# Shaping a helical minibinder against a class I cytochrome c

The target was a class I cytochrome c from a Crocinitomicaceae bacterium: MMEQKMKMWTKQLPILNPYLMKISLPLFFLAIISFMNGCGDSNRDYGSELYTKHCSNCHGIEGQGLQDLYPPLKGADYLIENQGDLACQILYGMNGEIVVNGKAFNQAMPSIPHLSDVDLTNIINYISKNIEPSVKPVTLREVKNRIYDCK

The starting design was a 67-residue minibinder: SRERLREYIEALLRPVAFYEEDEREYLRSLRRNGPSEEARALYQDLEYEAAIIEAIYTKVIEEAAAL

The two are predicted to dock like this:
């Protein structure tokens, strides 16, 4: 019953009434504008933008690193073993030599102190989902708690 | 090695799509021409980005000299 009504309605829409085409095009634009305000909820898209802007220049778009200058994130033993420190490391940077997968890296990681706790949450969850799955996803509350005690 | 040099050059040439037009041109100029004191003073808020470019450029020079 409902399927037959839907099929009959769709057959009439594309066809033949130039009057309906003229009217329905403006209504279609109005509907599109209304939906644009409701579609800003994807953490994945925001995390991708933040990672690309703040992380990928050094670590690469896939987290592969850059030779002996910048360590990888993908498959990185240091990252996996120290993931509880990741929010603080992004926010305040890192100095000194570290060893990642048996290779020494001594290029400083600069601080990015303007990143919010929401930004950090999205970056870490992007890394968890798209770069290194051994990094556990985090909540905003967990990130707030972690950065409260960065020393 | 030629592979290491290629990777550093590719990293140096990556786009800076998230910056304003004048800032993008400044960062591209660093890639081509190195720093200048006048431009550095004007774009001090890009000091982090400039340091990344300079570090990669140093590696490009080192790897090219090793060929």
């Amino acid at each position: 019953m409902m399927e037959q009504k839907m099929k009959m309605w769709t057959k009439q829409l594309p066809i033949l009434n130039p009057y309906l085409m003229k009217i329905s095009l403006p209504l279609f634009f109005l509907a599109i504008i209304s939906f644009m305000n409701g579609c800003g909820d994807s953490n994945r898209d925001y995390g991708s933008e933040l990672y690309t802007k703040h992380c990928s220049n050094c670590h690469g778009i896939e987290g592969q690193g850059l030779q002996d200058l910048y360590p990888p994130l993908k498959g990185a033993d240091y990252l996996i073993e120290n993931q509880g420190d990741l929010a603080c490391q992004i926010l305040y940077g890192m100095n000194g030599e570290i060893v990642v997968n048996g290779k020494a890296f001594n290029q400083a990681m600069p601080s990015i102190p303007h990143l919010s706790d929401v930004d950090l949450t999205n970056i870490i969850n992007y890394i968890s989902k798209n770069i290194e799955p051994s990094v556990k996803p985090v909540t905003l509350r967990e990130v707030k708690n972690r950065i409260y005690d960065c020393k | 090695s030629r592979e290491r040099l290629r990777e550093y050059i590719e990293a140096l040439l990556r786009p800076v799509a998230f910056y304003e037009e004048d800032e993008r041109e400044y960062l591209r100029s660093l890639r081509r021409n190195g720093p200048s004191e006048e431009a550095r003073a004007l774009y001090q808020d890009l000091e982090y980005e400039a340091a990344i470019i300079e570090a990669i450029y140093t590696k490009v020079i080192e790897e090219a000299a090793a060929l």

The site combined a helical stretch of the target, from Thr52 to Cys58, with loops carrying Leu66 to Tyr70 and Pro110. Both binder helices lay against it, mixing hydrophobic packing with polar contacts to target Gln67 and Asp68.

All structures and binding effects described here came from a prediction model, not from experiments. Each variant was compared with the parent sequence, meaning the best design up to that point.

## Around target Asn57 and Lys53

The change p.Pro15Thr came out far ahead in the prediction. Pro15, in the binder's first helix, had made no steady target contact, whereas threonine packed against target Asn57. The pose shifted: binder Phe18 also reached Asn57, Asp22 formed a salt bridge with target Lys53, and Ala41 met target His114, while Arg14 lost its hydrogen bond to the target's Ser56 backbone. Proline lacks a backbone NH, so replacing it may have let the helix settle better. Thr15 was carried forward.

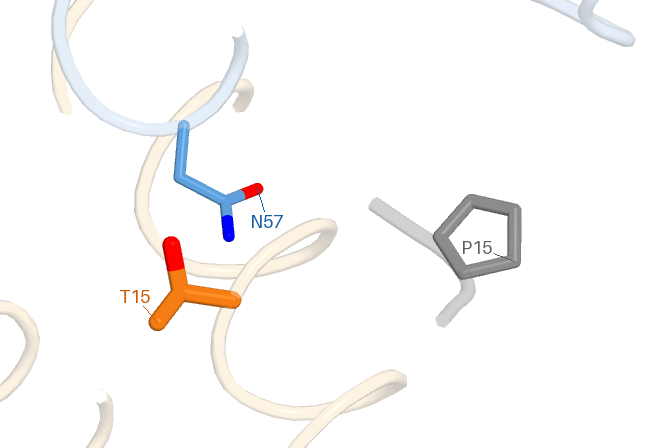
The p.Pro15Thr change beside target Asn57, with the old binder laid onto the new pose, the old side chain in gray, the new one in orange and target residues in blue. Throughout, dashed lines are the polar contacts of just the one model drawn; the description keeps to bonds found in a majority of the models.

The calculation favored p.Glu47Asp, in the second helix. Neither side chain held a steady target contact, but the binder moved. Its Tyr48 traded packing against target His54 for a hydrogen bond to it, and its Phe18 left target Lys53. The benefit was presumably indirect, and Asp47 joined the parent sequence.

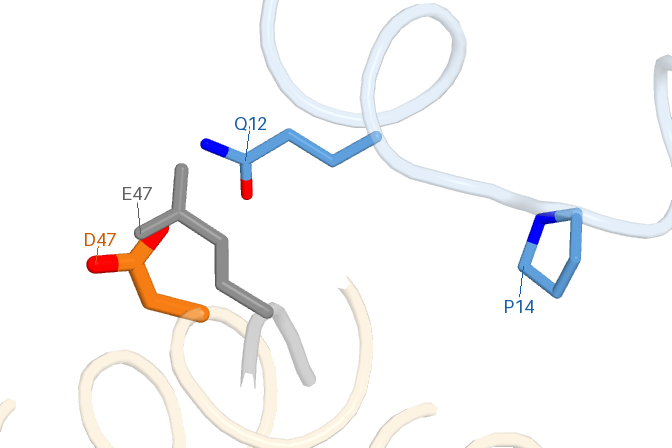
The p.Glu47Asp change with target Gln12 and Pro14.

The same shortening two residues along, p.Glu49Asp, was computed to be strongly unfavorable. Glutamate had only grazed target Lys53. Aspartate had no steady contact, and the binder adopted a different pose. Since the charge was unchanged, shorter reach or aspartate's weaker helix preference may have mattered, though so faint a contact hardly explains the size of the effect.

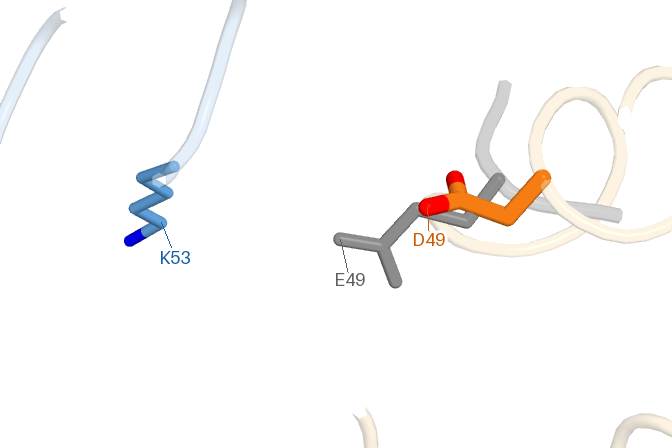
The p.Glu49Asp change near target Lys53.

## Target His54 and the flanking loops

With p.Tyr48Leu, the design fell far behind in the prediction. Binder Tyr48 had hydrogen-bonded to target His54 while packing on target Pro110 and Ile112. With leucine, the model could not place the binder reliably. A smaller aliphatic side chain offers neither a hydroxyl nor a broad ring face, and both may have helped here.

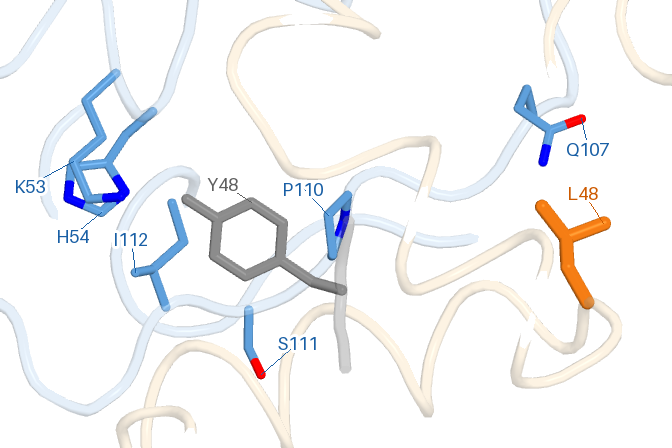
The p.Tyr48Leu variant laid onto the earlier design's pose, with target His54, Pro110, Ile112 and their neighbors.

The calculation strongly disfavored p.Glu7Tyr. In the first helix, Glu7 had hydrogen-bonded to target Gln67, while tyrosine only brushed that residue and target Leu66. Binder Phe18 regained target Lys53 in the shifted pose, but the ring was apparently a poor substitute for a flexible carboxylate next to the glutamine amide.

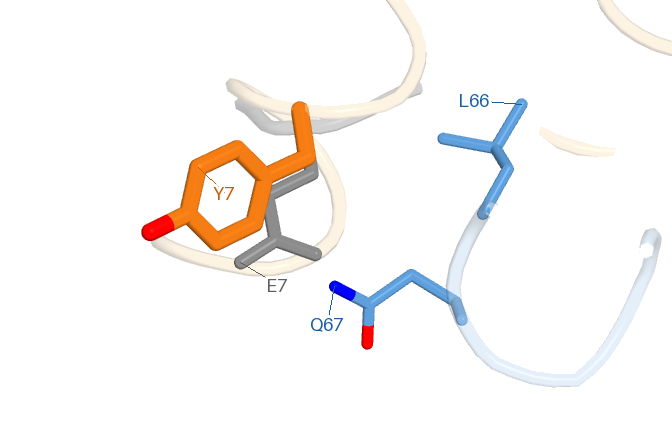
The p.Glu7Tyr change beside target Leu66 and Gln67.

## The central helix of the site and its hydrophobic surroundings

The pair p.Leu27Arg + p.Glu49Arg came out about level in the prediction. Binder position 27, in the first helix, had no steady target contact either way. Arg49 hydrogen-bonded to target Asn57 and the backbone of target Lys53, but binder Phe18 lost its packing on Asn57 as the pose moved. The new bonds brought no net gain in this combination, and the parent sequence stayed.

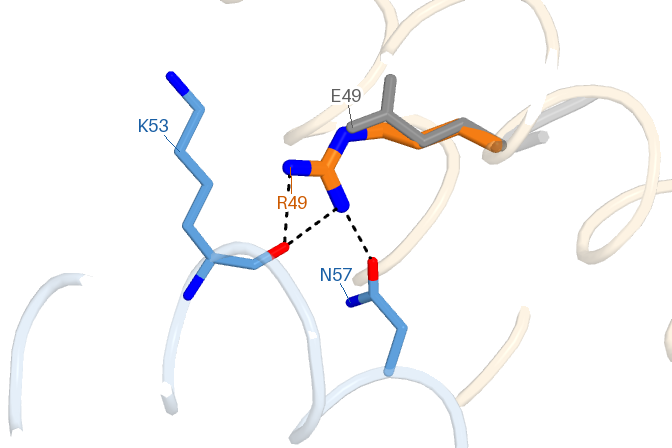
The p.Glu49Arg change with target Lys53 and Asn57.

The change p.Ile56Phe was computed to be highly unfavorable. Ile56, in the second helix, had nestled against target Leu66 and Tyr70, and phenylalanine left no trustworthy pose. Both residues are hydrophobic, so shape was the likelier problem: a rigid ring may not have fitted the space isoleucine occupied.

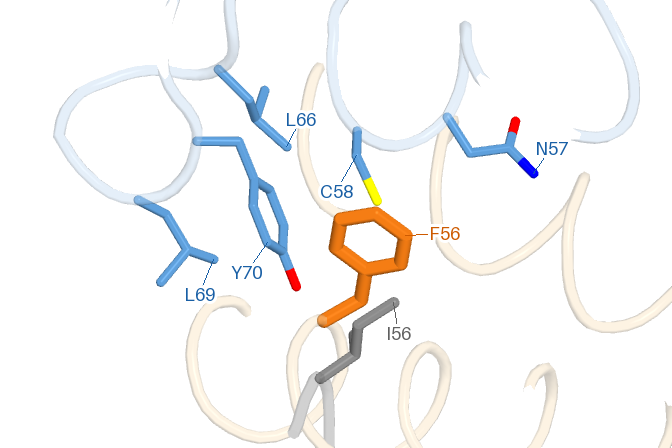
The p.Ile56Phe change among target Asn57, Cys58, Leu66, Leu69 and Tyr70.

Together, p.Glu23Pro + p.Ile52Ala landed far behind in the prediction, without a dependable binding pose. Binder Glu23 had no steady target contact, but proline could have disturbed the first helix. Binder Ile52 had packed on target Cys58, and alanine offers much less hydrophobic surface. Either change, or both, could have been responsible.

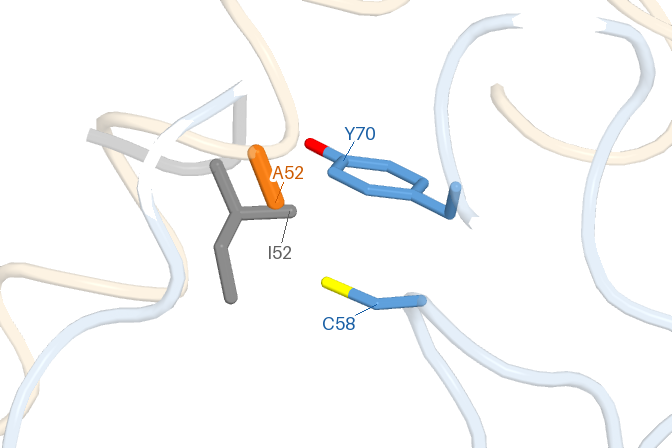
The p.Ile52Ala change near target Cys58 and Tyr70.

## The target's Leu66 loop

The calculation was largely indifferent to p.Tyr8Leu. Binder Tyr8 had packed on target Leu66, Gln67 and Leu69 and hydrogen-bonded to target Asp68. Leucine retained only the packing on Leu66 and Gln67. As the pose adjusted, binder Arg4 lost its salt bridge to Asp68 but gained a backbone hydrogen bond to Gln67, while binder Glu7 reached Leu66 and Phe18 reached target Lys53. The hydroxyl seemed dispensable as long as hydrophobic packing remained. The parent sequence kept tyrosine.

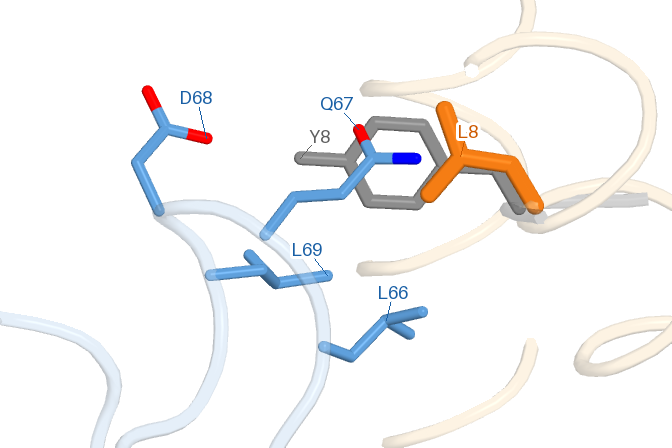
The p.Tyr8Leu change against target Leu66, Gln67, Asp68 and Leu69.

## The second helix along target Lys53 and His54

The combination p.Glu49Arg + p.Ala51Pro came out ahead in the prediction. Where Glu49 had scarcely reached target Lys53, arginine hydrogen-bonded to its backbone, a natural role for a long donor side chain. Binder Phe18 also regained packing on that lysine in the shifted pose. Position 51 had no steady target contact as alanine or proline, although proline may have bent the helix. Arg49 was never tested alone, so the credit belonged to the pair, and both changes were carried forward.

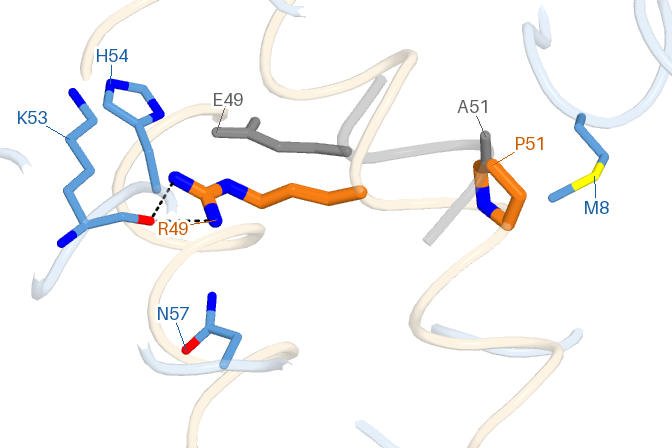
The p.Glu49Arg + p.Ala51Pro changes with target Met8, Lys53, His54 and Asn57.

The calculation disfavored p.Ala17Lys + p.Tyr48Glu. Binder position 17, in the first helix, made no steady target contact before or after. Glu48 kept packing on target Ile112 but lost tyrosine's contacts with target His54 and Pro110, and binder Phe18 slipped off target Lys53. This was consistent with a preference for tyrosine at 48, though Lys17 could have contributed.

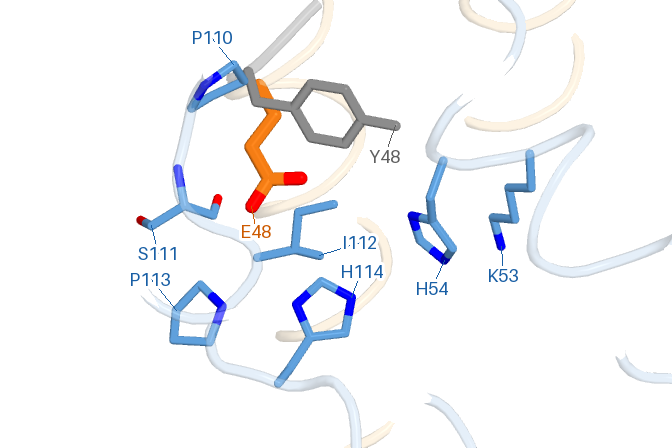
The p.Tyr48Glu change with target Lys53, His54 and the loop from Pro110 to His114.

## Beside target Leu69

The change p.Ala55Met fell well behind in the prediction, by a large margin. Ala55, in the second helix, had lightly skimmed target Leu69, Tyr70 and Gln107. Methionine packed on Leu69 and Gln107, but the pose shifted. Binder Lys59 lost its salt bridge with target Asp68, Ala41 left target His114, and Tyr48's hydrogen bond moved from the side chain of target His54 to its backbone. The extra bulk seemed to buy local packing at the expense of the wider fit.

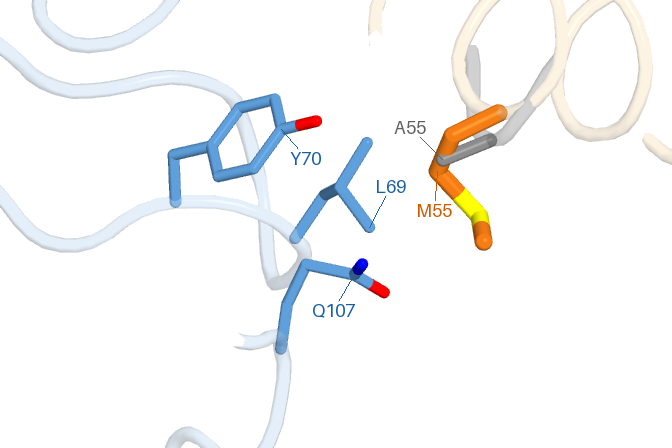
The p.Ala55Met change beside target Leu69, Tyr70 and Gln107.

The calculation went heavily against p.Tyr8Lys, and no reliable pose emerged to replace the one in which binder Tyr8 covered the Leu66 loop. Lysine might have seemed a good partner for target Asp68. However, leucine had been tolerated here without contacting Asp68, suggesting that hydrophobic cover of target Leu66 mattered more than charge pairing.

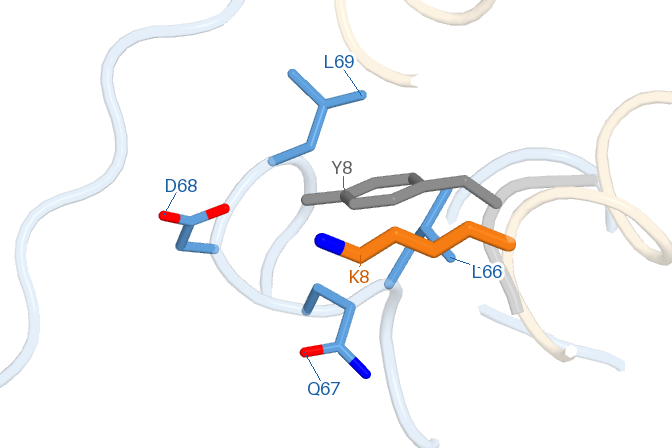
The p.Tyr8Lys variant laid onto the earlier design's pose, with target Leu66, Gln67, Asp68 and Leu69.

## The Pro110 loop and the rim of the site

The pair p.Tyr48Met + p.Tyr57Val was computed to be unfavorable. Met48 preserved packing on target Pro110 and Ile112 but not the hydrogen bond to target His54. Val57, also in the second helix, gave up tyrosine's contact with target Tyr19. In the shifted pose, binder Glu25 formed a salt bridge with target Lys53 and Ala55 packed on target Leu69, while Ile56 lost target Tyr70. The cost could not be assigned to either change alone.

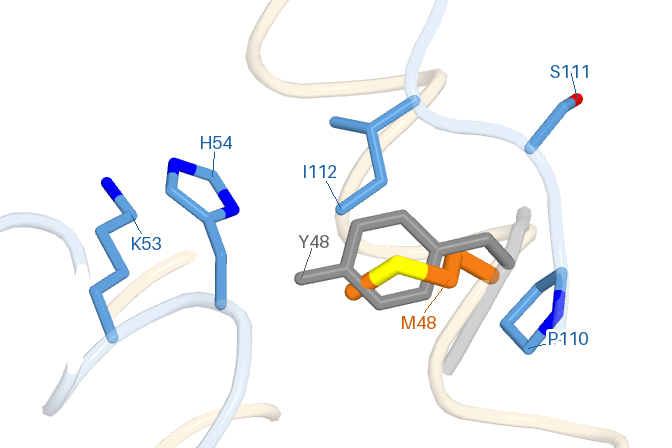
The p.Tyr48Met change with target Lys53, His54, Pro110, Ser111 and Ile112.

With p.Glu20Tyr, the design came out behind in the prediction. Glu20, in the first helix, had made only glancing contact with target Phe28. Tyrosine found no steady partner, and the pose moved. These contacts did little to explain the loss.

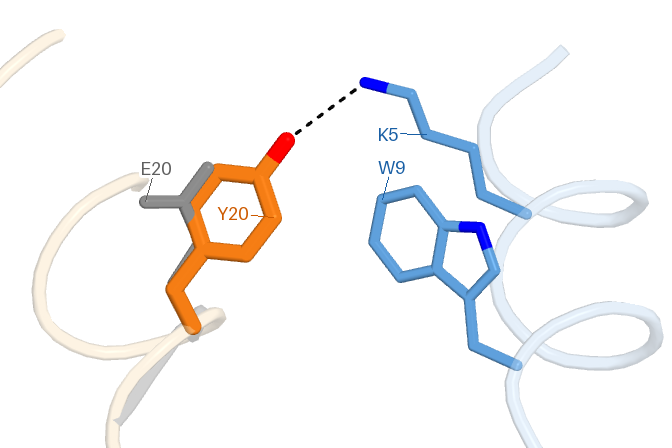
The p.Glu20Tyr change with target Lys5 and Trp9, the old binder laid onto the new pose.

The change p.Phe18His was computed to be roughly neutral. Binder Phe18 had packed on target Thr52, Lys53 and Asn57. In a shifted pose, histidine retained Thr52 and Asn57 and added a hydrogen bond to the latter, perhaps offsetting the lost lysine contact. Either ring seemed to suit this polar surface, and phenylalanine stayed.

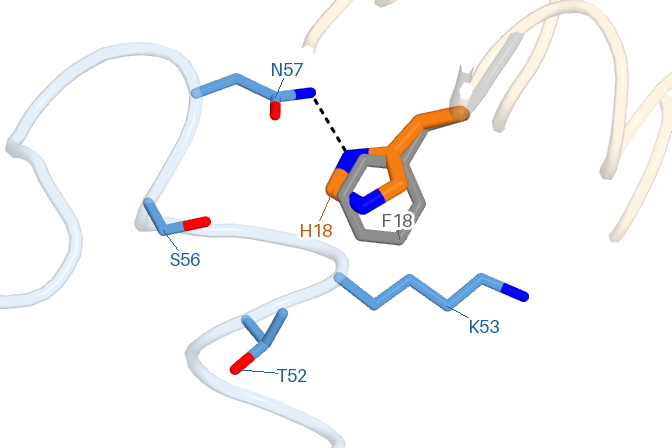
The p.Phe18His change with target Thr52, Lys53, Ser56 and Asn57, the old binder laid onto the new pose.

The prediction scarcely moved for p.Pro51Arg. Binder Pro51 had no steady target contact, and arginine merely grazed target Pro110. Proline remained in the parent sequence, but this result suggested that the earlier paired gain did not require it specifically.

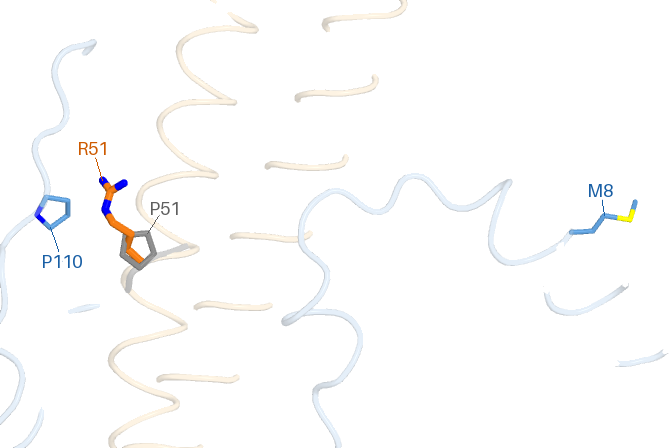
The p.Pro51Arg change near target Met8 and Pro110.

## The complete interface

The best design carried p.Pro15Thr + p.Glu47Asp + p.Glu49Arg + p.Ala51Pro. It came out far ahead of the start in the prediction, with a confidently modelled interface.

Its sequence was: SRERLREYIEALLRTVAFYEEDEREYLRSLRRNGPSEEARALYQDLDYRAPIIEAIYTKVIEEAAAL

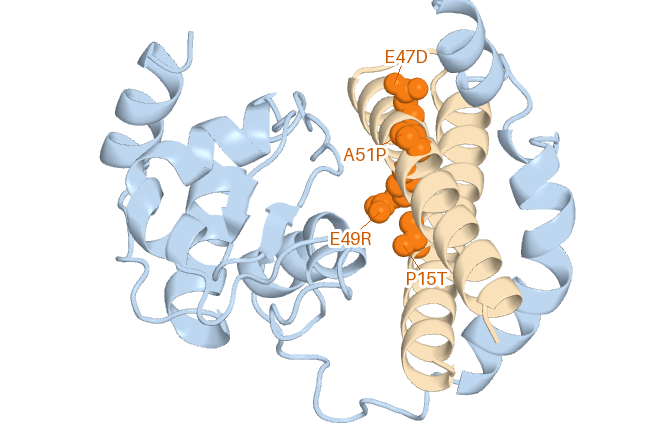
The whole final complex, with the target in pale blue, the binder in pale orange and side chains that differ from the start as orange spheres.

## What this target wants from a binder

At the target's Leu66 loop, the predictions favored a hydrophobic residue at binder position 8, tyrosine or leucine, and a glutamate at 7 to hydrogen-bond with Gln67. They preferred a compact Ile56 against target Leu66 and Tyr70, with a small Ala55 beside it. Binder Ile52 covered target Cys58, while Arg4 and Lys59 paired with target Asp68, although none of these three was changed alone.

Along the target's central helix, the calculation favored Thr15 against Asn57 and accepted phenylalanine or histidine at 18. Arg49, reaching the target's Lys53 backbone, was favored as part of a pair, and Asp47 appeared to help indirectly. Tyrosine was the preferred residue at 48, linking target His54 with Pro110 and Ile112, and every variant that replaced it fell behind.

The predictions argued against proline at 15, lysine at 8, aspartate at 49, tyrosine at 7 or 20, and added bulk at 55 or 56. An extra local contact was no guarantee of better predicted binding, especially when it displaced contacts elsewhere.